A minibinder against a NUDIX domain-containing protein

The binder covered one face of a NUDIX domain-containing protein from Antarcticirhabdus aurantiaca, a surface made of several beta strands, their neighboring loops and parts of the flanking helices. Every structure here was computed, and every verdict on binding was a prediction from a modeled interface, never a measurement.

Target sequence: MTPRLIGVGCGLILRRGRDVLLVRRRKPAEAGHWSLVGGKIDFMEDAQSAVSRECREEVGVEPHGLRLLSVSEQRLAAEDQHWISLIYLAESFSGEPALLEPEKHAELGWFDPASAPAPLALGAAHGLDMLRAFPGA

Starting binder, 91 residues: MSKYDELLDKIEKALVSIQVKGDFSAESVDKLKSLLEQFVEVYNELSEDYEASVEYESDEDDVNITVFFVNKEDGIKIAWNIVPQKPENLQ

Predicted complex (target, then binder):
């Protein structure tokens, strides 16, 4: 049997006014689901550096004022994946979001959390739930 | 920087130390627990709509830490789930 490993990842709620940026996944796990920008934290990489790197790579912007919003556990039994993800909030950024990894993401969009698109990936659903509980958010 | 933001920064660093840098010592885990307990106190002073608490569950050599955020009106829970990994489980 292959050893089961818990991955460590990051996610970003990027805000513009009331809206949050979501990307629609193209590949498993959770293909077709709207997700947060993010990914795996590389070996020896600072977590905030990982968030900024993924944001630049995926949508071409630099987030500012990163704050820890949540620590999410994601169990995807059908894909045999288990993640602990550090989810950050950024209320400002430089640049204009664009879809830079079209092999990974089918589309991007800005959404009011109260009218979030379906279906949401687990991390996005958790992050948007936590955003409602975050003081001053 | 507010006390809430200072605690979040310290919690982030403690999580990175454990989850990314592999420091699974009892000292590091106890530091994280202490920070989370302080965070819950400050959170509960600030939030009007939610109440937070921290729970621990030990399973032999593992410690599972959960921070619950419970909506006071409808009782719906949101959770931070923190699972410190043992060194033999890292690749």
């Amino acid at each position: 049997m292959t050893p089961r490993l818990i991955g460590v990842g990051c996610g970003l709620i990027l805000r513009r006014g009331r809206d949050v940026l979501l990307v629609r996944r193209r590949k498993p796990a959770e293909a077709g689901h709207w997700s947060l920008v993010g990914g795996k934290i590389d070996f020896m990489e600072d977590a905030q550096s990982a968030v900024s790197r993924e944001c630049r790579e995926e949508v071409g912007v630099e987030p500012h004022g990163l704050r820890l919003l949540s620590v999410s556990e994601q169990r995807l039994a059908a894909e045999d994946q288990h993640w602990i993800s550090l989810i950050y909030l950024a209320e400002s950024f430089s640049g204009e979001p664009a879809l830079l990894e079209p092999e990974k993401h089918a589309e991007l969009g800005w959404f009011d959390p109260a009218s979030a698109p379906a279906p949401l990936a687990l991390g996005a659903a958790h992050g948007l739930d936590m955003l409602r509980a975050f003081p001053g958010a | 920087m507010s006390k809430y933001d200072e605690l979040l920064d310290k919690i982030e660093k403690a999580l990175v130390s454990i989850q990314v840098k592999g420091d699974f010592s009892a000292e590091s885990v106890d530091k994280l627990k202490s920070l989370l307990e302080q965070f819950v106190e400050v959170y509960n002073e600030l939030s009007e709509d939610y109440e937070a608490s921290v729970e621990y569950e030990s399973d032999e050599d593992d410690v599972n830490i959960t921070v619950f955020f419970v909506n006071k009106e409808d009782g719906i829970k949101i959770a931070w789930n923190i699972v410190p990994q043992k060194p033999e489980n890292l690749q």

The binder met this surface mainly with its first helix and third strand. A script chose the mutations, and each mutant was compared with the template, meaning the best design so far.

At first pass, W80F+Q91W was predicted to hurt binding badly. The binder's Trp80 had lain against target Leu69, Ser70 and Val71, hydrogen bonding to the Leu69 backbone and Ser70, while its Gln91 only grazed target Leu5. The mutant had no reliable pose. Phenylalanine lacks tryptophan's hydrogen-bonding ring NH, a plausible cost, though the two mutations were not separated.

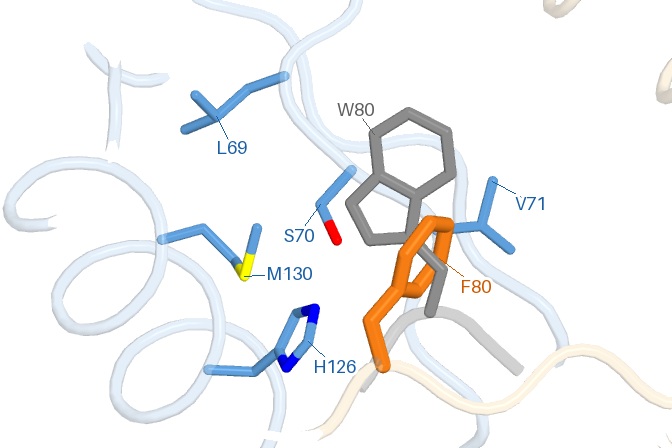
W80F, with the old side chain in gray, the new one in orange, and target Leu69, Ser70, Val71, His126 and Met130 in blue. In every panel, a dashed line is a polar contact in that particular model; the description keeps to bonds found in a majority of the models.

Computationally, the binder carrying E12D+N81D bound better than the template, and replaced it. The shorter Asp12 kept the hydrogen bonds to target Gln48 and Tyr88, and traded packing on Gln48 for Leu68. Asp81 kept the backbone hydrogen bond to target Val71 but left Glu73. Binder Leu15 gained target Val71 and Leu86, and binder Gln19 reached target Ile84, although the third strand lost some contacts. Perhaps the shorter acid let the helix settle closer.

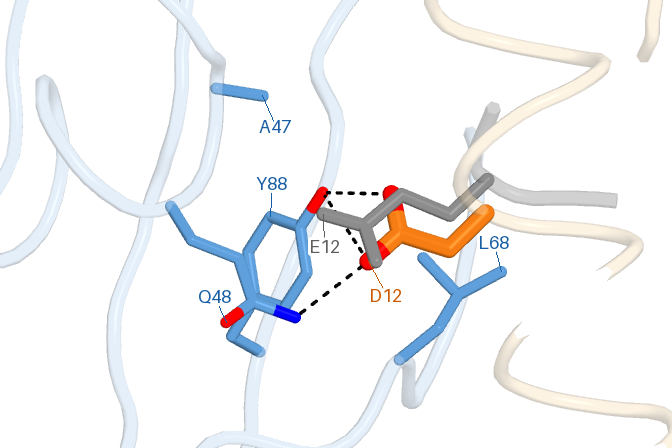
E12D beside target Ala47, Gln48, Leu68 and Tyr88.

Introduced into the template, Y4A+L15V+D81F produced a large predicted loss in binding. Binder Tyr4 had rested on target Phe134 and Pro135, Leu15 on target Val71 and Leu86, and Asp81 had paired with the Val71 backbone. No dependable pose emerged. Shortening two hydrophobic side chains may have stripped away packing, but Phe81 could also have contributed.

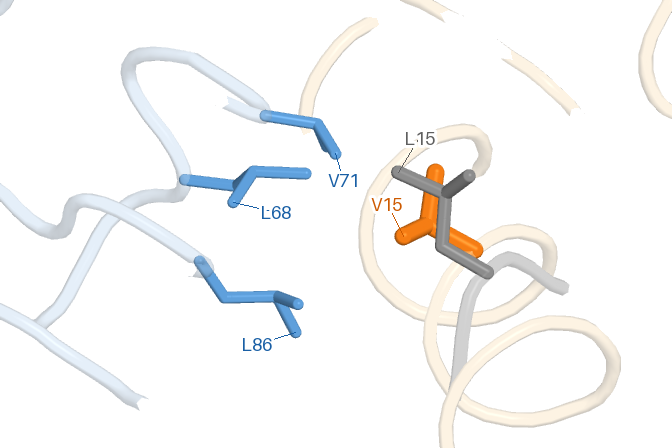
L15V beside target Leu68, Val71 and Leu86.

Q19Y+K21Y+N64R seemed to help binding in the model, and this mutant became the template. Binder Tyr19 added target Val8 to the existing Ile84 contact. Positions 21 and 64 had made no lasting contact before. Now Tyr21 packed on target Met44 and hydrogen bonded to its backbone and to Asp46, while Arg64 formed a salt bridge with target Glu73, despite the like-charged Arg75 nearby. Tyrosine offers both a ring and a hydroxyl, which suits such a mixed surface, but the credit could not be divided.

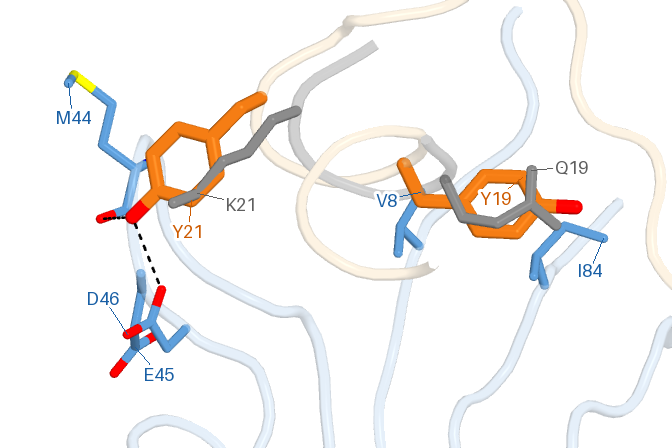
Q19Y and K21Y beside target Val8, Met44, Glu45, Asp46 and Ile84.

In the calculations, the mutant carrying V20A+N71S+L90I bound far less well than the template. Binder Val20 had packed on target Ile41 and Met44, whereas Ala20 only brushed Val8, and neighboring Tyr21 lost its hydrogen bond to the Met44 backbone. Binder position 71 stayed off the target and Ile90 scarcely reached target Leu5, so lost nonpolar bulk at position 20 was the likeliest cause.

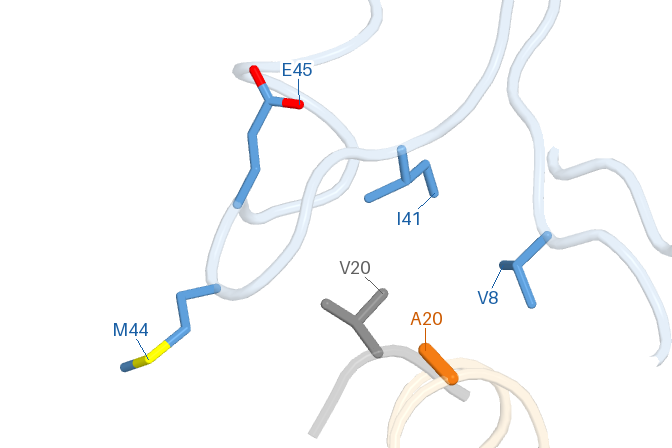
V20A beside target Val8, Ile41, Met44 and Glu45.

Placed in the template, I78M produced no net change in predicted binding and was not kept. Methionine packed on target Asp129 and Met130 just as isoleucine had, suggesting that this site accepted hydrophobic side chains of different shapes.

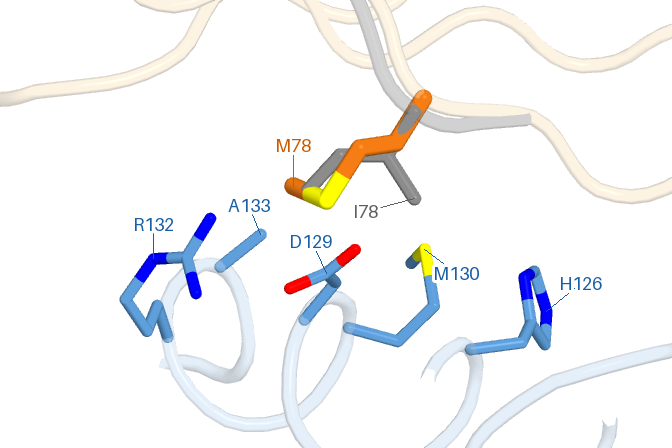
I78M beside target His126, Asp129, Met130, Arg132 and Ala133.

R64S+L90V appeared to hurt predicted binding. Binder Ser64 gave up the salt bridge to target Glu73, while position 90 made no stable contact either way. The bridge was probably worth more than any repulsion from target Arg75 cost.

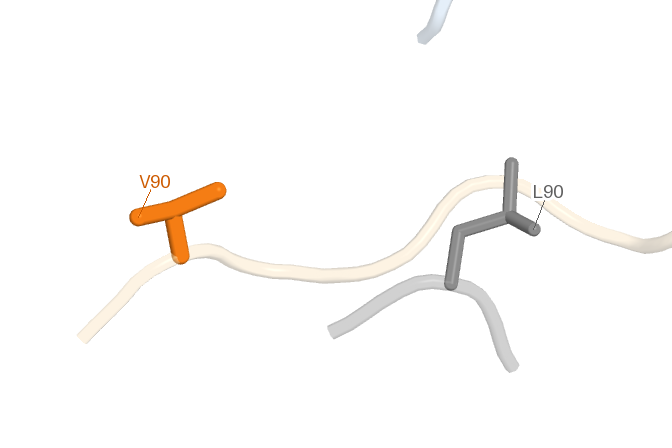
L90V, with the old binder laid onto the new pose and no target residue close enough to draw.

As modeled, the binder carrying Y43L+L90F bound much more poorly than the template. Tyr43, on the binder's second helix, had hydrogen bonded to the backbone of target Ala133 and packed on Pro135, while Leu90 had no regular partner. The mutant could not be placed with confidence. Leucine cannot make that side-chain hydrogen bond, which may have mattered, though Phe90 was not ruled out.

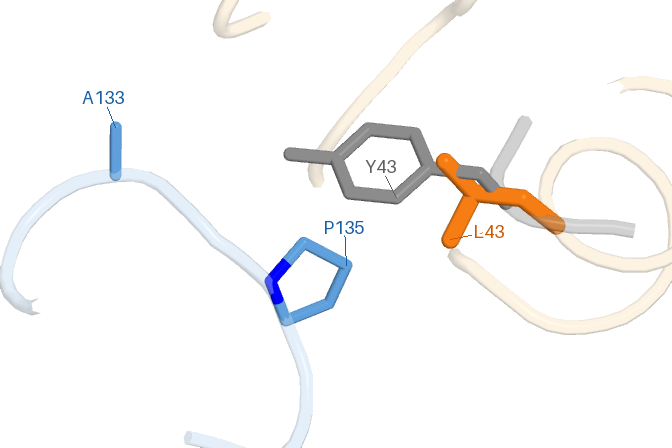
Y43L beside target Ala133 and Pro135.

Adding L15Y+Y19F+L90I caused a steep drop in expected binding. Binder Tyr15 spread from target Val71 onto Ile84 and Leu86, but Phe19 lost Val8, and position 90 remained out of contact. Binder Val20 left target Met44, and Tyr21 lost its hydrogen bonds to Met44 and Asp46. A bulkier residue at 15 may have levered the helix end away, so more contact locally need not mean a better interface.

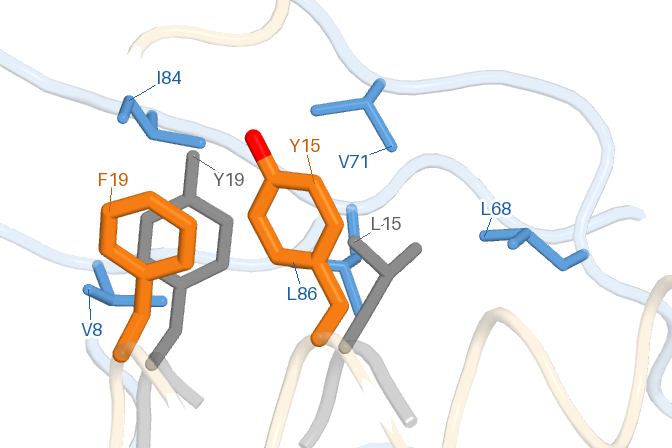
L15Y and Y19F beside target Val8, Leu68, Val71, Ile84 and Leu86.

D5K+Y19M+L90M looked very harmful to binding in the prediction. Binder Asp5 had formed a salt bridge with target Arg67, Tyr19 had covered target Val8 and Ile84, and Leu90 had been uninvolved. No trustworthy pose remained. Lysine would put a positive charge opposite the arginine, a reasonable suspect, although the tyrosine ring vanished too.

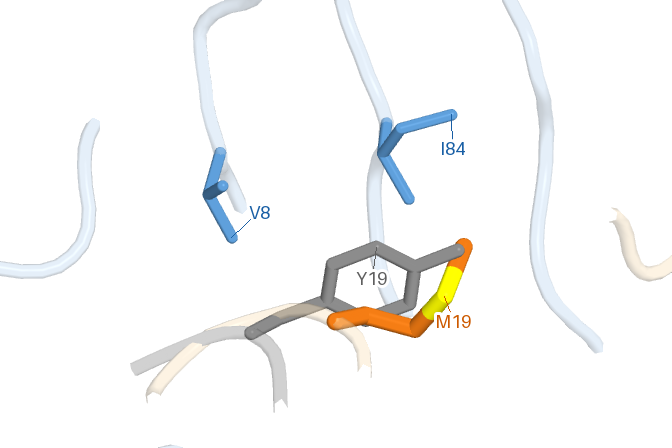
Y19M beside target Val8 and Ile84.

Computationally, the V20S+I82L mutant compared unfavorably with the template. Binder Ser20 exchanged packing on target Ile41 and Met44 for hydrogen bonds to the Met44 and Glu45 backbones. Leu82 still packed on target Val71, while binder Asp81 came near the like-charged target Glu73. As with alanine, the result suggested that position 20 needed nonpolar bulk, for which polar bonds did not compensate.

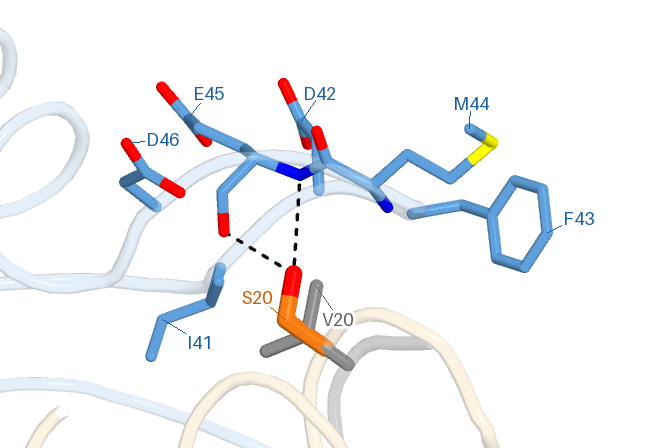
V20S beside the target stretch from Ile41 to Asp46.

Introduced into the template, P84I produced a predicted gain in binding and was carried forward. Neither side chain at binder position 84 held a target contact. Elsewhere, binder Trp80 gained target Val71 and Val20 moved from target Ile41 toward Glu45, while Leu15 lost target Val71 and Tyr21 lost its bond to the Met44 backbone. These mixed changes did not explain the gain. Isoleucine favors strands and has the backbone NH that proline lacks, so it may have steadied the third strand.

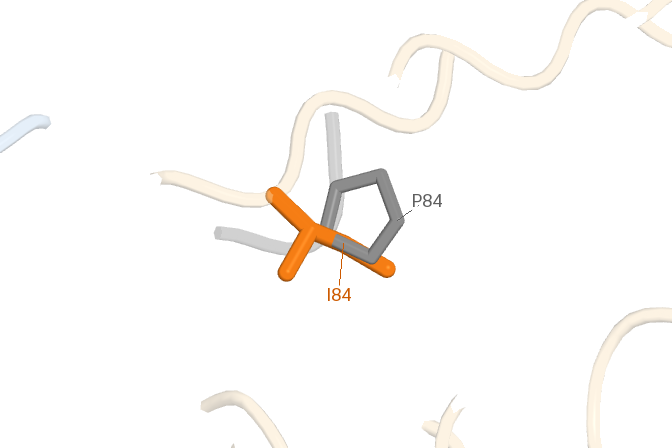
P84I, with no target residue near enough to draw.

Y21F+D81V+I82Y seemed, in the model, to hurt binding severely. Binder Tyr21 had engaged target Met44 and Asp46, and Asp81 and Ile82 had both met target Val71. The mutant's pose was too uncertain to interpret. Losing the hydroxyl that could bond to Asp46, or crowding the strand pairing with a tyrosine, might each have been responsible.

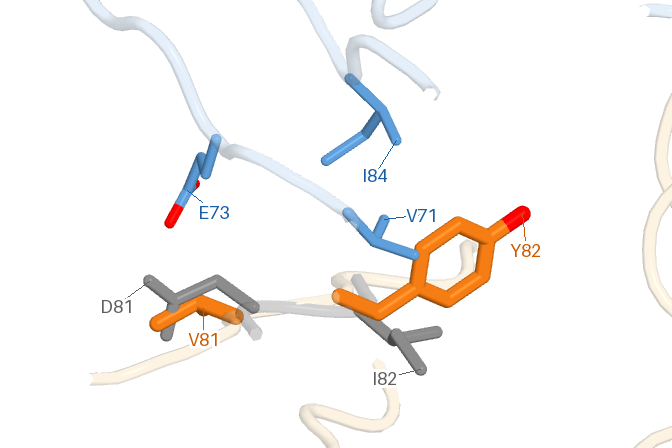
D81V and I82Y beside target Val71, Glu73 and Ile84, with the mutant laid onto the earlier design's pose.

The binder carrying D12I+W80V was computed to bind far worse than the template, and its pose shifted. Binder Ile12 packed on target Leu68, Val71 and Leu86, but lacked the hydrogen bonds to Gln48 and Tyr88. Trp80 had spanned target Leu68 through Val71 and Met130, and bonded to the Leu69 backbone, whereas Val80 packed only on His126. Both original residues may have helped hold the binder in register.

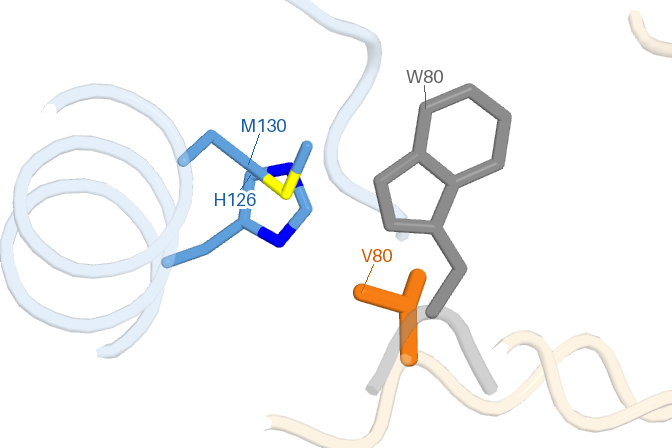
W80V beside target His126 and Met130, with the old binder laid onto the new pose.

Together, Y19L+I78V+N89Y left predicted binding about level, and the template stayed. Binder Leu19 kept target Val8 but lost Ile84, Val78 still packed on target Asp129 and Met130, and position 89 remained clear of the target. Binder Val20 regained target Ile41. Positions 19 and 78 apparently tolerated these smaller hydrophobic residues, unless opposing effects canceled.

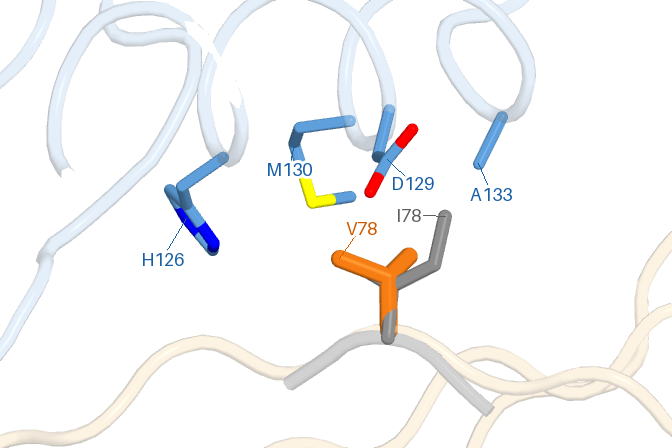
I78V beside target His126, Asp129, Met130 and Ala133.

R64N+V83I+I84P appeared to weaken modeled binding greatly. Binder Asn64 lost the salt bridge to target Glu73, Ile83 packed on Glu73 where valine had met target Ile84, and Pro84 again touched nothing steadily. The mutant undid two earlier mutations, and the loss was consistent with the value of both the arginine and a proline-free strand.

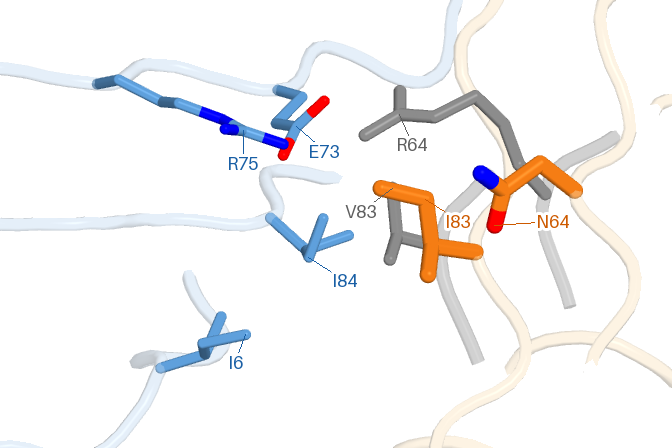
V83I and R64N beside target Ile6, Glu73, Arg75 and Ile84.

In the computation, the Y50I mutant bound less well than the template. Tyr50, on the binder's first strand, had packed on target Arg132 and Ala133, while isoleucine hardly reached Ala133. As the only mutation, it suggested that the long, flat ring was needed to reach this helix.

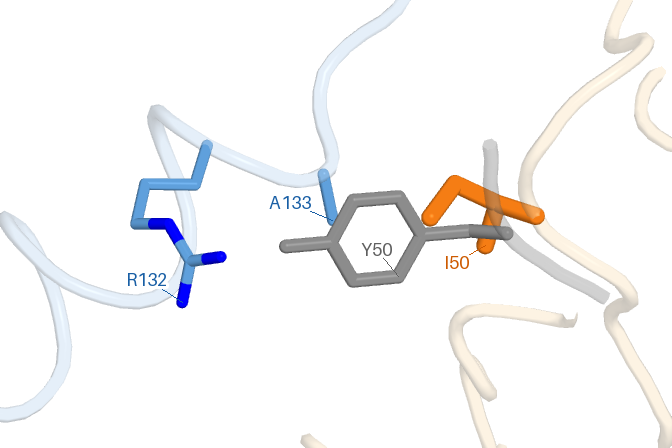
Y50I beside target Arg132 and Ala133.

The best design overall carried E12D+Q19Y+K21Y+N64R+N81D+P84I. It had a confidently modeled interface and was predicted to bind far better than the starting binder.

Final sequence: MSKYDELLDKIDKALVSIYVYGDFSAESVDKLKSLLEQFVEVYNELSEDYEASVEYESDEDDVRITVFFVNKEDGIKIAWDIVIQKPENLQ

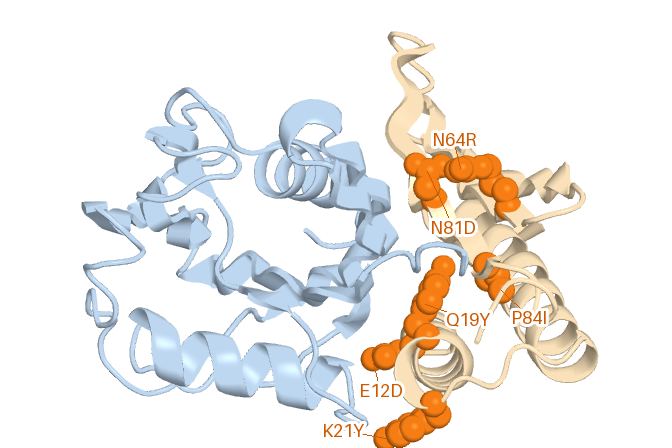
The final complex, with the target in pale blue, the binder in pale orange, and side chains that differ from the start as orange spheres.

The predictions favored a binder whose third strand paired with target Val71 through position 81, with Trp80 covering the adjacent strand surface and isoleucine in place of proline at 84. On the first helix, they favored Asp5 opposite target Arg67, Asp12 bonding to target Gln48 and Tyr88, medium hydrophobic residues at 15 and 20, and tyrosines at 19 and 21, though leucine seemed acceptable at 19. Binder Tyr4, Tyr43 and Tyr50 covered target Arg132 through Pro135, Arg64 answered target Glu73, and position 78 accepted several hydrophobic residues.

The predictions argued against shrinking Trp80, Tyr50 or Val20, resizing Leu15, removing the hydrogen-bonding groups at 12, 21 or 43, and losing either salt bridge. Of these warnings, only the one for Tyr50 rested on a single mutation; the rest were inferred from combinations.